Antibody Fv variants against an ASCH domain-containing protein

Target, a bacterial ASCH domain-containing protein: MTNYKDSVNKMWQNYRTENQDAPTKFEAWAFGDSAEMANELGGIVMDGTKTGTSSLFYWYDQGGEVMPSVGSYVVILDGEEEAMGIIKLVEVTIMPFNEVPERFAYLEGEGNRTLVYWRKVHTSFFTKESVELGIEFNEEVLVVCEEFEVVYK

Starting Fv, with each chain numbered sequentially: VH: QVQLQQSGPRLVRPSQTLSLTCAISGDSANLFYYFWSWIRQSPSRGLEWLGRTGHIKSQIDDYAVSVKSRITVNPDTSRNQFTLQLNSVTPEDTALYYCARDEVGDEEETDYLDYWGQGTLVTVSS VL: QSALTQPASVSGSPGQSITISCTGTSSDIGGNNGVSWYQQHPDKAPKVLLYEVSKRPSGVSSRFSGSKSGNTASLTISGLQAEDQADYHCSSFNSGNYFVFGGGTKLTVL

Predicted complex (target, then binder):
Amino acid sequence: MTNYKDSVNKMWQNYRTENQDAPTKFEAWAFGDSAEMANELGGIVMDGTKTGTSSLFYWYDQGGEVMPSVGSYVVILDGEEEAMGIIKLVEVTIMPFNEVPERFAYLEGEGNRTLVYWRKVHTSFFTKESVELGIEFNEEVLVVCEEFEVVYK
Amino acid sequence: QVQLQQSGPRLVRPSQTLSLTCAISGDSANLFYYFWSWIRQSPSRGLEWLGRTGHIKSQIDDYAVSVKSRITVNPDTSRNQFTLQLNSVTPEDTALYYCARDEVGDEEETDYLDYWGQGTLVTVSS
Amino acid sequence: QSALTQPASVSGSPGQSITISCTGTSSDIGGNNGVSWYQQHPDKAPKVLLYEVSKRPSGVSSRFSGSKSGNTASLTISGLQAEDQADYHCSSFNSGNYFVFGGGTKLTVL
């Protein structure tokens, strides 16, 4: 259950030593679904460009995943599951895909960071994911929009 | 600010595979976050768009119907470049080949080609 | 994929204005704002002049303007200069995620 690489446990211990109010509980995961995506998306998180991420609500509603919560800490993993840094979730919002605002598209930090770009890319990504899950994507499906800040590198 | 530098052979025999490379450099040049196109130009057909590689999240390549059965566009993120492969070439594939960045416009479905490579003249001849 | 129709050539004198037309279908032009224009000097790569019918990228002279009426898009070049002598290509990005181009127009500045 907590079989993380040494770098993950060391980074969390160092963070807690420097921040004694930090909780004992943390999560660790990588962005995306491949080593290449983990490295690229994690990289733009660590350079300050990406401060938001989105996912289909289906995962938490019927997919058995635990809903993200404000105040949670996450050690971000690279493509080799090594620690890159720690983020803290500062906002979690559930909304229809077609109601995701321009501000959040900018926070997600990809491409030219516009809503049009965000919709084009995420329509493709979520449609592919929905086909694999055996569900249908449309513009009214619920997405979970998470906002975060880097608290340790 | 983005620069596209093309490379590849300029003479290809009929029935072989034409292979060209486009290397990307400069500010905002990250291959992962844009679509990247190949276009060719000949006196008889003018400019002809051939296809583009998909964005890392979309992962859908788009190809022109005229070449769809013969074309592949491949990204190489480790070298920040992408390639064109066009199989089973004939003399009709003789053209000046360009790579270009596919930029998303301000409205839906209004992409345009904002940075172009220098061009590579490829001759298909026995 | 459809071809867009442009005149093969157009000419003008320094200081005059000229207009180059680009005609297509409703799916390529009339109902579509994905119209772009490219300038190409001899032995050079095309360079984008306009996107989304009338928008100019940074660094493109305000002498270049664009419009659309029905199934015809237009590029207007005002105050013609010798360096405007080039080929001009229109294109449309279609909802099927592909580009189509016009045949090109050769502009001669006399």

All structures and binding effects described here were inferred by computation, not observed in experiments.

Round 1. Heavy N30R and heavy E103A, made together, were predicted to impair binding, and the starting design remained the current lead. Heavy N30 in CDR-H1 had hydrogen-bonded to target E40, while heavy E103 in CDR-H3 had only grazed target N112. Arginine might seem a natural partner for a glutamate, but the variant could not be placed reliably, and the effects of the two replacements could not be separated.

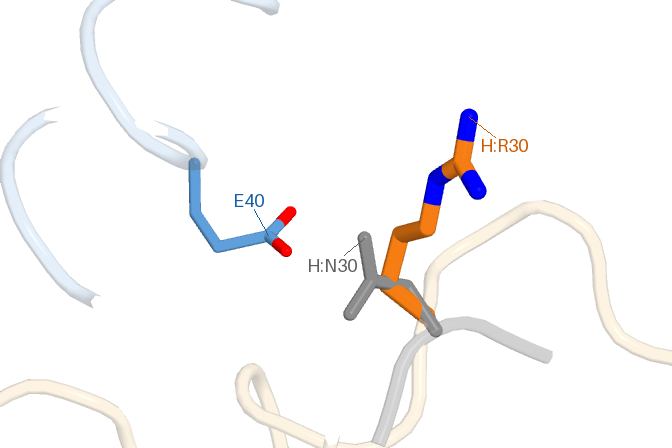
Heavy N30R beside target E40, with the old side chain in gray, the new one in orange and the target in blue. In every panel, a dashed line is a polar contact in that particular model; the text goes by what most predictions agree on, which may be fewer bonds.

Round 2. Heavy E108T was predicted to improve binding greatly and was carried forward. The CDR-H3 glutamate had brushed target V116 and R119, whereas threonine kept only the light touch on V116. The gain appeared next door, where heavy E109 now packed against target R119 and K120 and formed a salt bridge with R119. The shorter, neutral side chain probably left room for its neighbor to engage this basic stretch of helix.

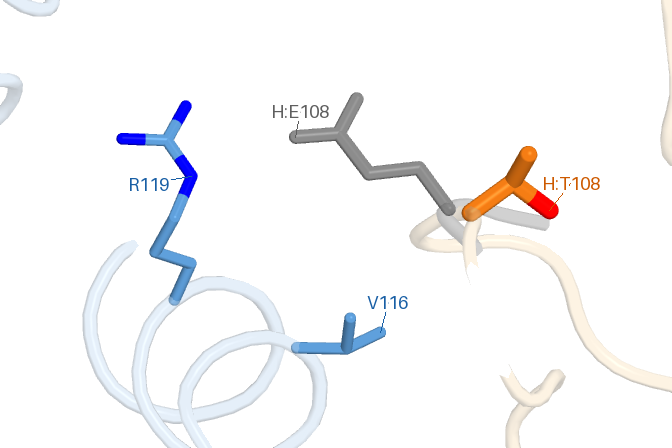
Heavy E108T with target V116 and R119.

Round 3. Heavy Y33M with heavy T108I was far inferior by the score, and neither was kept. Heavy Y33 in CDR-H1 had packed against target E40, L41, E110 and G111, with a hydrogen bond to E40 and a backbone hydrogen bond to target Y117. Heavy T108 had merely skimmed target V116. Methionine lacks both the ring and the hydroxyl of tyrosine, a plausible cost, but there was no dependable pose and the isoleucine may also have contributed.

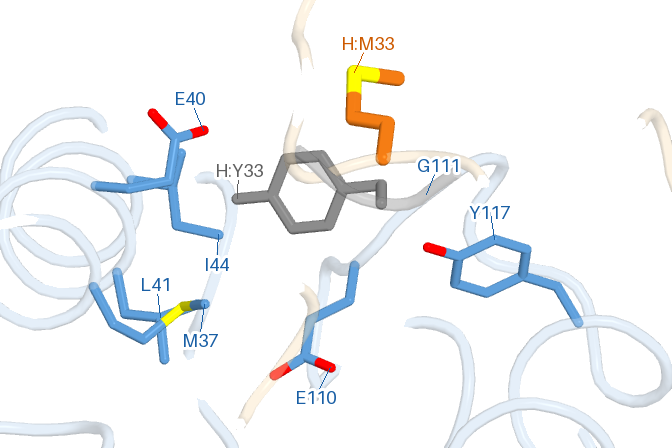
Heavy Y33M among target M37, E40, L41, I44, E110, G111 and Y117.

Round 4. Combining heavy Y33G and heavy H55Q made the Fv much less likely to bind, by the model, so the current lead stood. Glycine removed the ring that had spanned target helix residues E40 and L41 and loop residues E110 and G111. Glutamine replaced a CDR-H2 histidine that had hydrogen-bonded to target S34. The resulting complex was too uncertain to interpret, and this round alone could not apportion the loss.

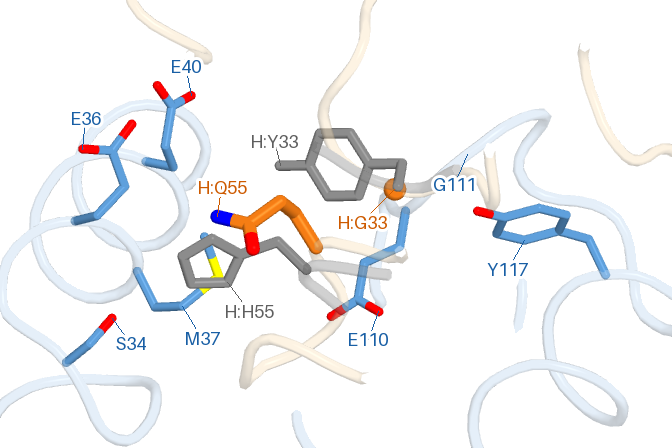
Heavy Y33G and H55Q with target S34, E36, M37, E40, E110, G111 and Y117.

Round 5. Heavy Q59R was predicted to be strongly deleterious and was dropped. This CDR-H2 glutamine had made only glancing contact with target D33 and K128, and the arginine variant had no convincing placement. Arginine adds length and positive charge, but such faint original contacts did not explain so large an effect.

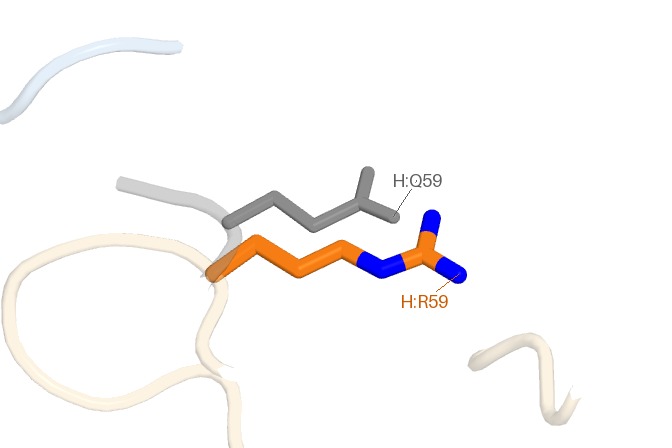
Heavy Q59R, with no target residue near enough to be drawn.

Round 6. Heavy I56G was inferior to the current lead by the score and was set aside. Isoleucine in CDR-H2 had packed against target V121; glycine only brushed target M37, L41, E110 and V121. Heavy F35 gained packing with target Y117 and V121, and heavy H55 a backbone hydrogen bond to Y117. However, heavy Y33 lost its hydrogen bond to target E40 and its packing with E40 and E110. The branched hydrophobic side chain may therefore have helped to seat the neighboring loop as well as its own.

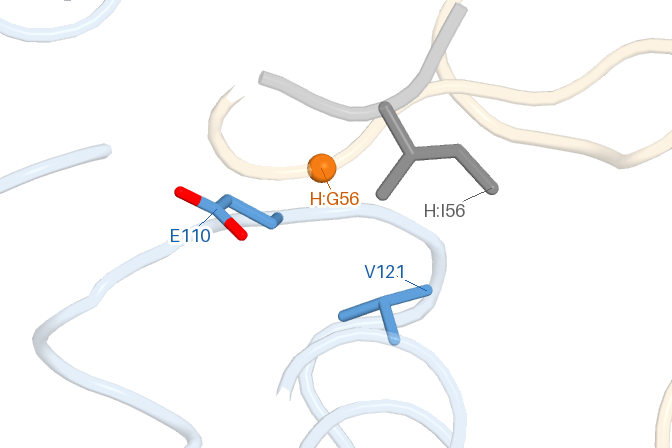
Heavy I56G beside target E110 and V121.

Round 7. Heavy H55Q, this time alone, was predicted to be beneficial and entered the current lead. The position exchanged a hydrogen bond to target S34 for packing against target M37. Flexible glutamine may have fitted against the methionine better than a rigid imidazole could. In hindsight, this pointed to heavy Y33G as the likelier source of the loss in round 4.

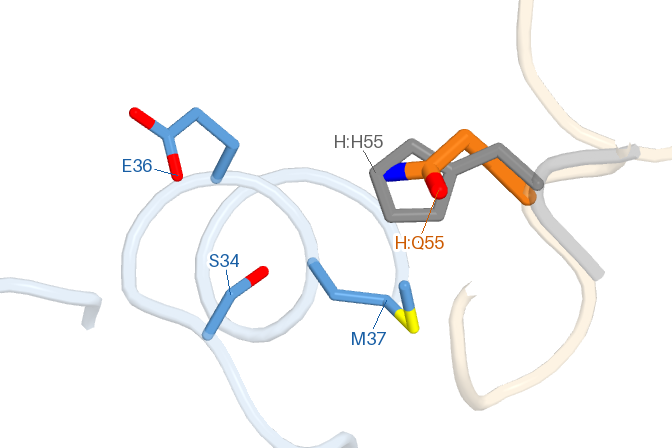
Heavy H55Q with target S34, E36 and M37.

Round 8. Heavy Y33G paired with heavy E109A was predicted to impair binding severely, and both were discarded. Heavy G33 retained the backbone hydrogen bond to target Y117 but none of the tyrosine's other contacts. Heavy A109 still lay against target K120 but lost the packing and salt bridge with target R119. Removing a negative charge from near target E139 apparently did not compensate, although the share of each replacement was unresolved.

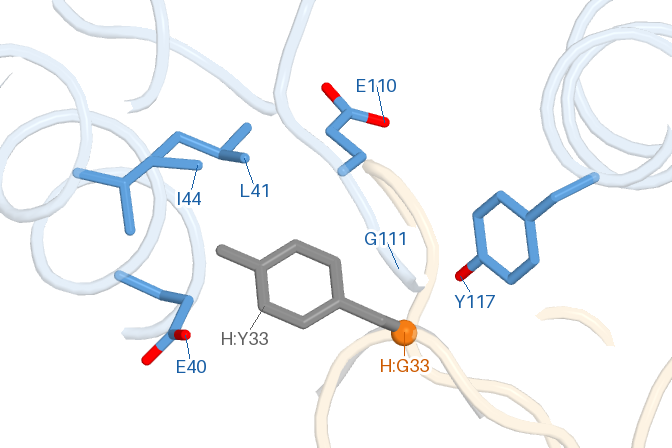
Heavy Y33G among target E40, L41, I44, E110, G111 and Y117.

Round 9. With heavy S58T and light F93Y, the Fv was more likely to bind, by the model, and both were retained. Heavy S58 had packed against target F125; threonine kept that contact, added packing with target K128 and hydrogen-bonded to target D33. In CDR-L3, light Y93 preserved the phenylalanine's packing against target K120 and added a hydrogen bond to it. Each replacement built on an existing contact with one small group, a methyl or a hydroxyl, and either or both could have produced the gain.

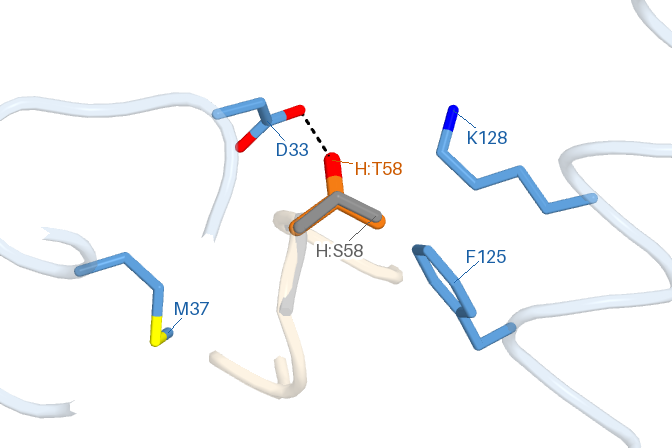
Heavy S58T with target D33, M37, F125 and K128.

Round 10. Heavy I60V plus heavy E109R was far inferior by the score, leaving the current lead unchanged. Heavy I60 had rested against target S124 and F125, and valine offered less reach. Arginine reversed the charge that had paired with target R119, beside K120. Repulsion was a reasonable suspicion, but with two replacements and no trustworthy pose it remained an inference.

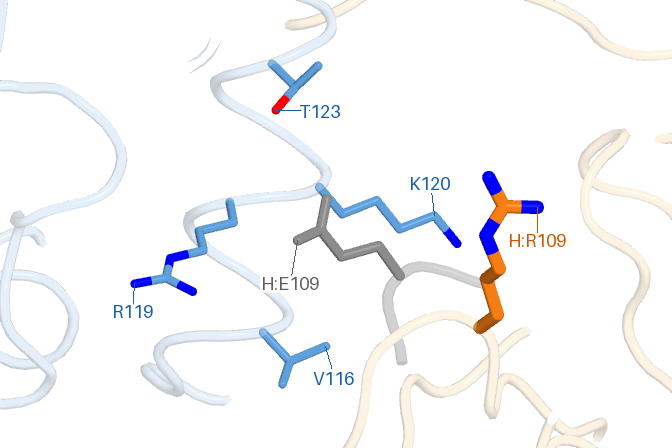
Heavy E109R with target V116, R119, K120 and T123.

Round 11. Heavy F32T was predicted to be deleterious and was not adopted. The CDR-H1 phenylalanine had lain across target E36, M37 and E40, while threonine reached only M37 and E40. A broad ring probably covered this face of the helix, including the nonpolar stems of its glutamates, better than a small polar side chain did.

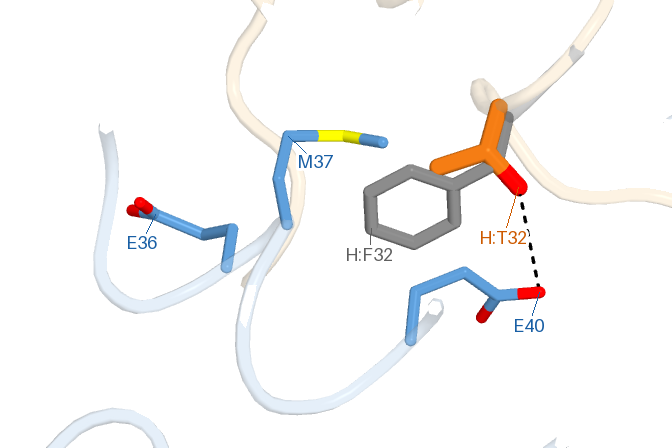
Heavy F32T beside target E36, M37 and E40.

Round 12. Heavy F35I left the Fv much less likely to bind, by the model, and phenylalanine was kept. The ring had made only marginal contact with target K120 and S124, and the variant could not be positioned with confidence. Direct contacts did not account for the loss. Heavy F35 may instead have supported the shape of the antibody's binding loops.

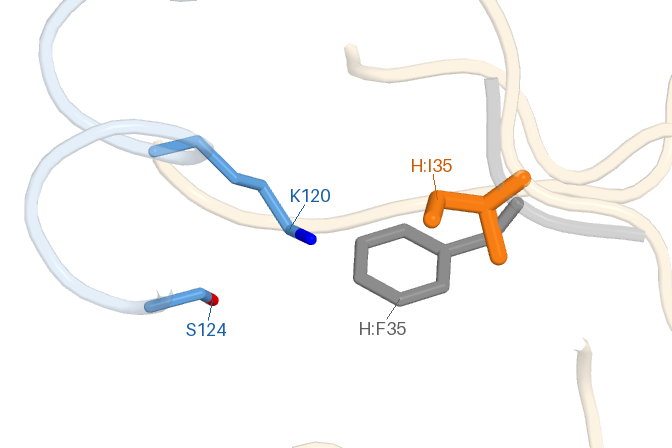
Heavy F35I near target K120 and S124, with the variant laid onto the earlier design's pose.

Round 13. Heavy F35D and heavy K57W together were predicted to be strongly deleterious and were rejected. Heavy K57 had formed salt bridges with target E108 and E110, packed against target H122 and F125, and shared a backbone-to-backbone hydrogen bond with target D33, though it lay near the like charge of target K50. Tryptophan packed against target M37 and L41 instead, while heavy D35 made no consistent contact. Heavy T58 gained packing with target S124 and heavy R52 no longer lay close to target K120, but heavy F32 lost target M37 and heavy I56 lost target V121. Both the missing salt bridges and the missing ring at heavy position 35 could have mattered.

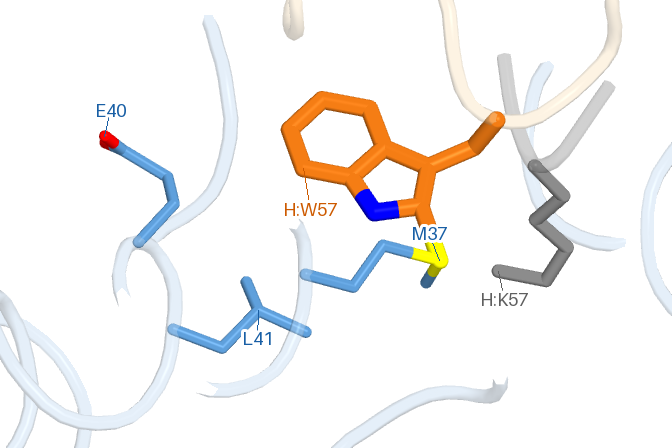
Heavy K57W with target M37, E40 and L41, with the old binder laid onto the new pose.

Round 14. Heavy F32M with heavy G105W was predicted to impair binding greatly, and the current lead stayed. Methionine replaced the ring that had covered target E36, M37 and E40. Tryptophan added bulk where a CDR-H3 glycine had just reached target V116, and may have crowded or strained that loop. No reliable complex emerged to distinguish these possibilities.

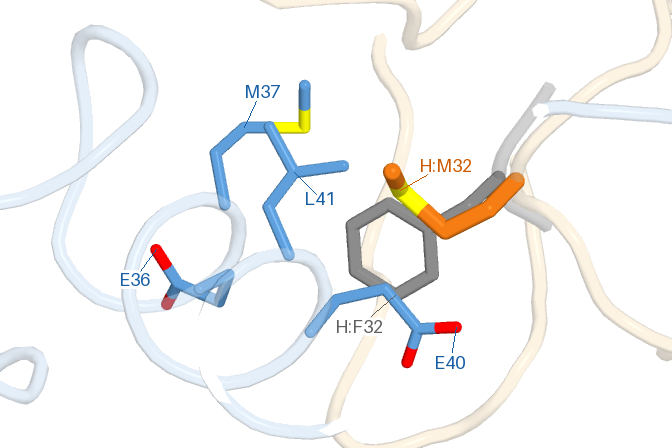
Heavy F32M with target E36, M37, E40 and L41.

Round 15. Heavy Y33D was far inferior by the score and was not kept. The variant had no credible pose, but aspartate would have removed the aromatic packing and brought a negative charge toward target E40 and E110. This single replacement isolated the importance of the position. The earlier methionine and glycine variants were also consistent with a need for tyrosine's ring and hydroxyl.

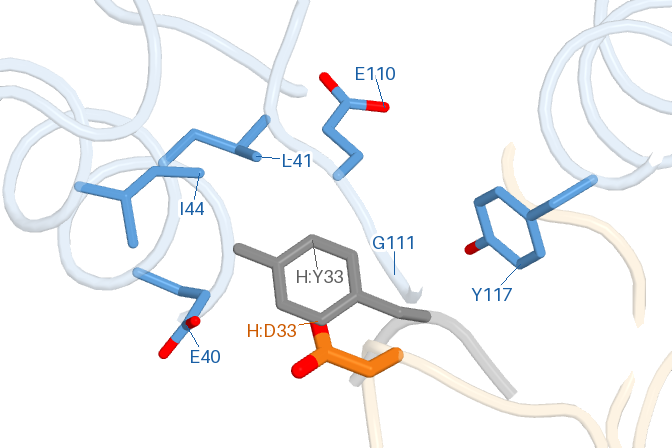
Heavy Y33D among target E40, L41, I44, E110, G111 and Y117, with the variant laid onto the earlier design's pose.

Round 16. Heavy T108M was predicted to be highly deleterious, so threonine remained. Where threonine had grazed target V116, methionine packed against target R119. Heavy E109 lost its salt bridge to R119 and its packing with target R119 and K120, although heavy F35 gained packing with K120. This mirrored round 2: a long side chain at heavy position 108, charged or not, seemed to compete with heavy E109 for the same arginine.

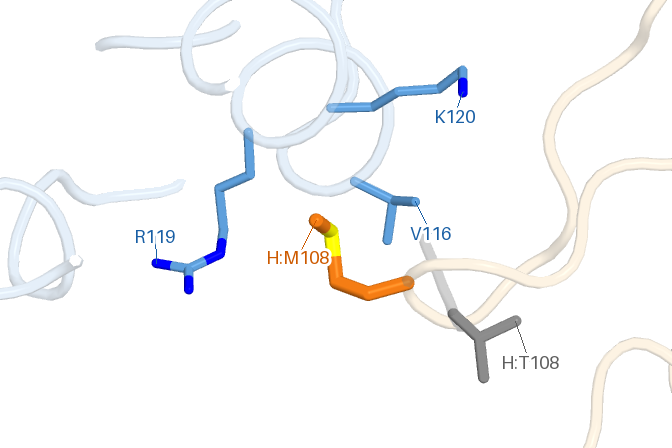
Heavy T108M with target V116, R119 and K120.

The best design overall was the lead from round 9, carrying heavy H55Q, S58T and E108T and light F93Y. It was far superior to the start by the score, and its interface was predicted with confidence.

Final Fv: VH: QVQLQQSGPRLVRPSQTLSLTCAISGDSANLFYYFWSWIRQSPSRGLEWLGRTGQIKTQIDDYAVSVKSRITVNPDTSRNQFTLQLNSVTPEDTALYYCARDEVGDETETDYLDYWGQGTLVTVSS VL: QSALTQPASVSGSPGQSITISCTGTSSDIGGNNGVSWYQQHPDKAPKVLLYEVSKRPSGVSSRFSGSKSGNTASLTISGLQAEDQADYHCSSYNSGNYFVFGGGTKLTVL

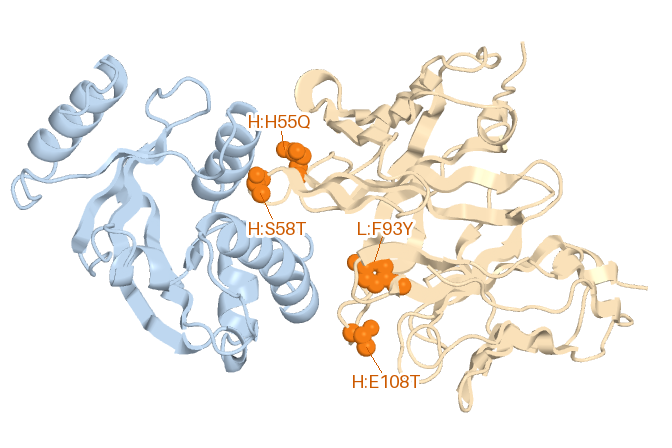
The whole final complex, with the target in pale blue, the binder in pale orange and the side chains that differ from the start as orange spheres.

Against this target, the predictions favored aromatic residues in CDR-H1: heavy F32 across target E36, M37 and E40, and heavy Y33 reaching from target E40 and L41 to E110 and G111. Phenylalanine was also preferred at heavy position 35 despite little direct contact. In CDR-H2, they favored a positive heavy K57 facing target E108 and E110, hydrophobic heavy I56 and I60 against target V121, S124 and F125, a small hydrogen-bonding heavy T58 by target D33, and glutamine at heavy positions 55 and 59. Around target R119 and K120, the preferred design offered acidic heavy E109 and D111, packing from heavy V104 and the hydroxyl-bearing ring of light Y93, with a compact heavy T108 alongside. The preferences at heavy positions 57, 58, 60 and 109 and light position 93 rested on paired replacements, and those at heavy 104 and 111 on contacts alone. The predictions argued against removing the CDR-H1 rings, stripping the side chain from heavy position 56, giving up the complementary charges, placing arginine at heavy position 59, or putting a long side chain at heavy position 108.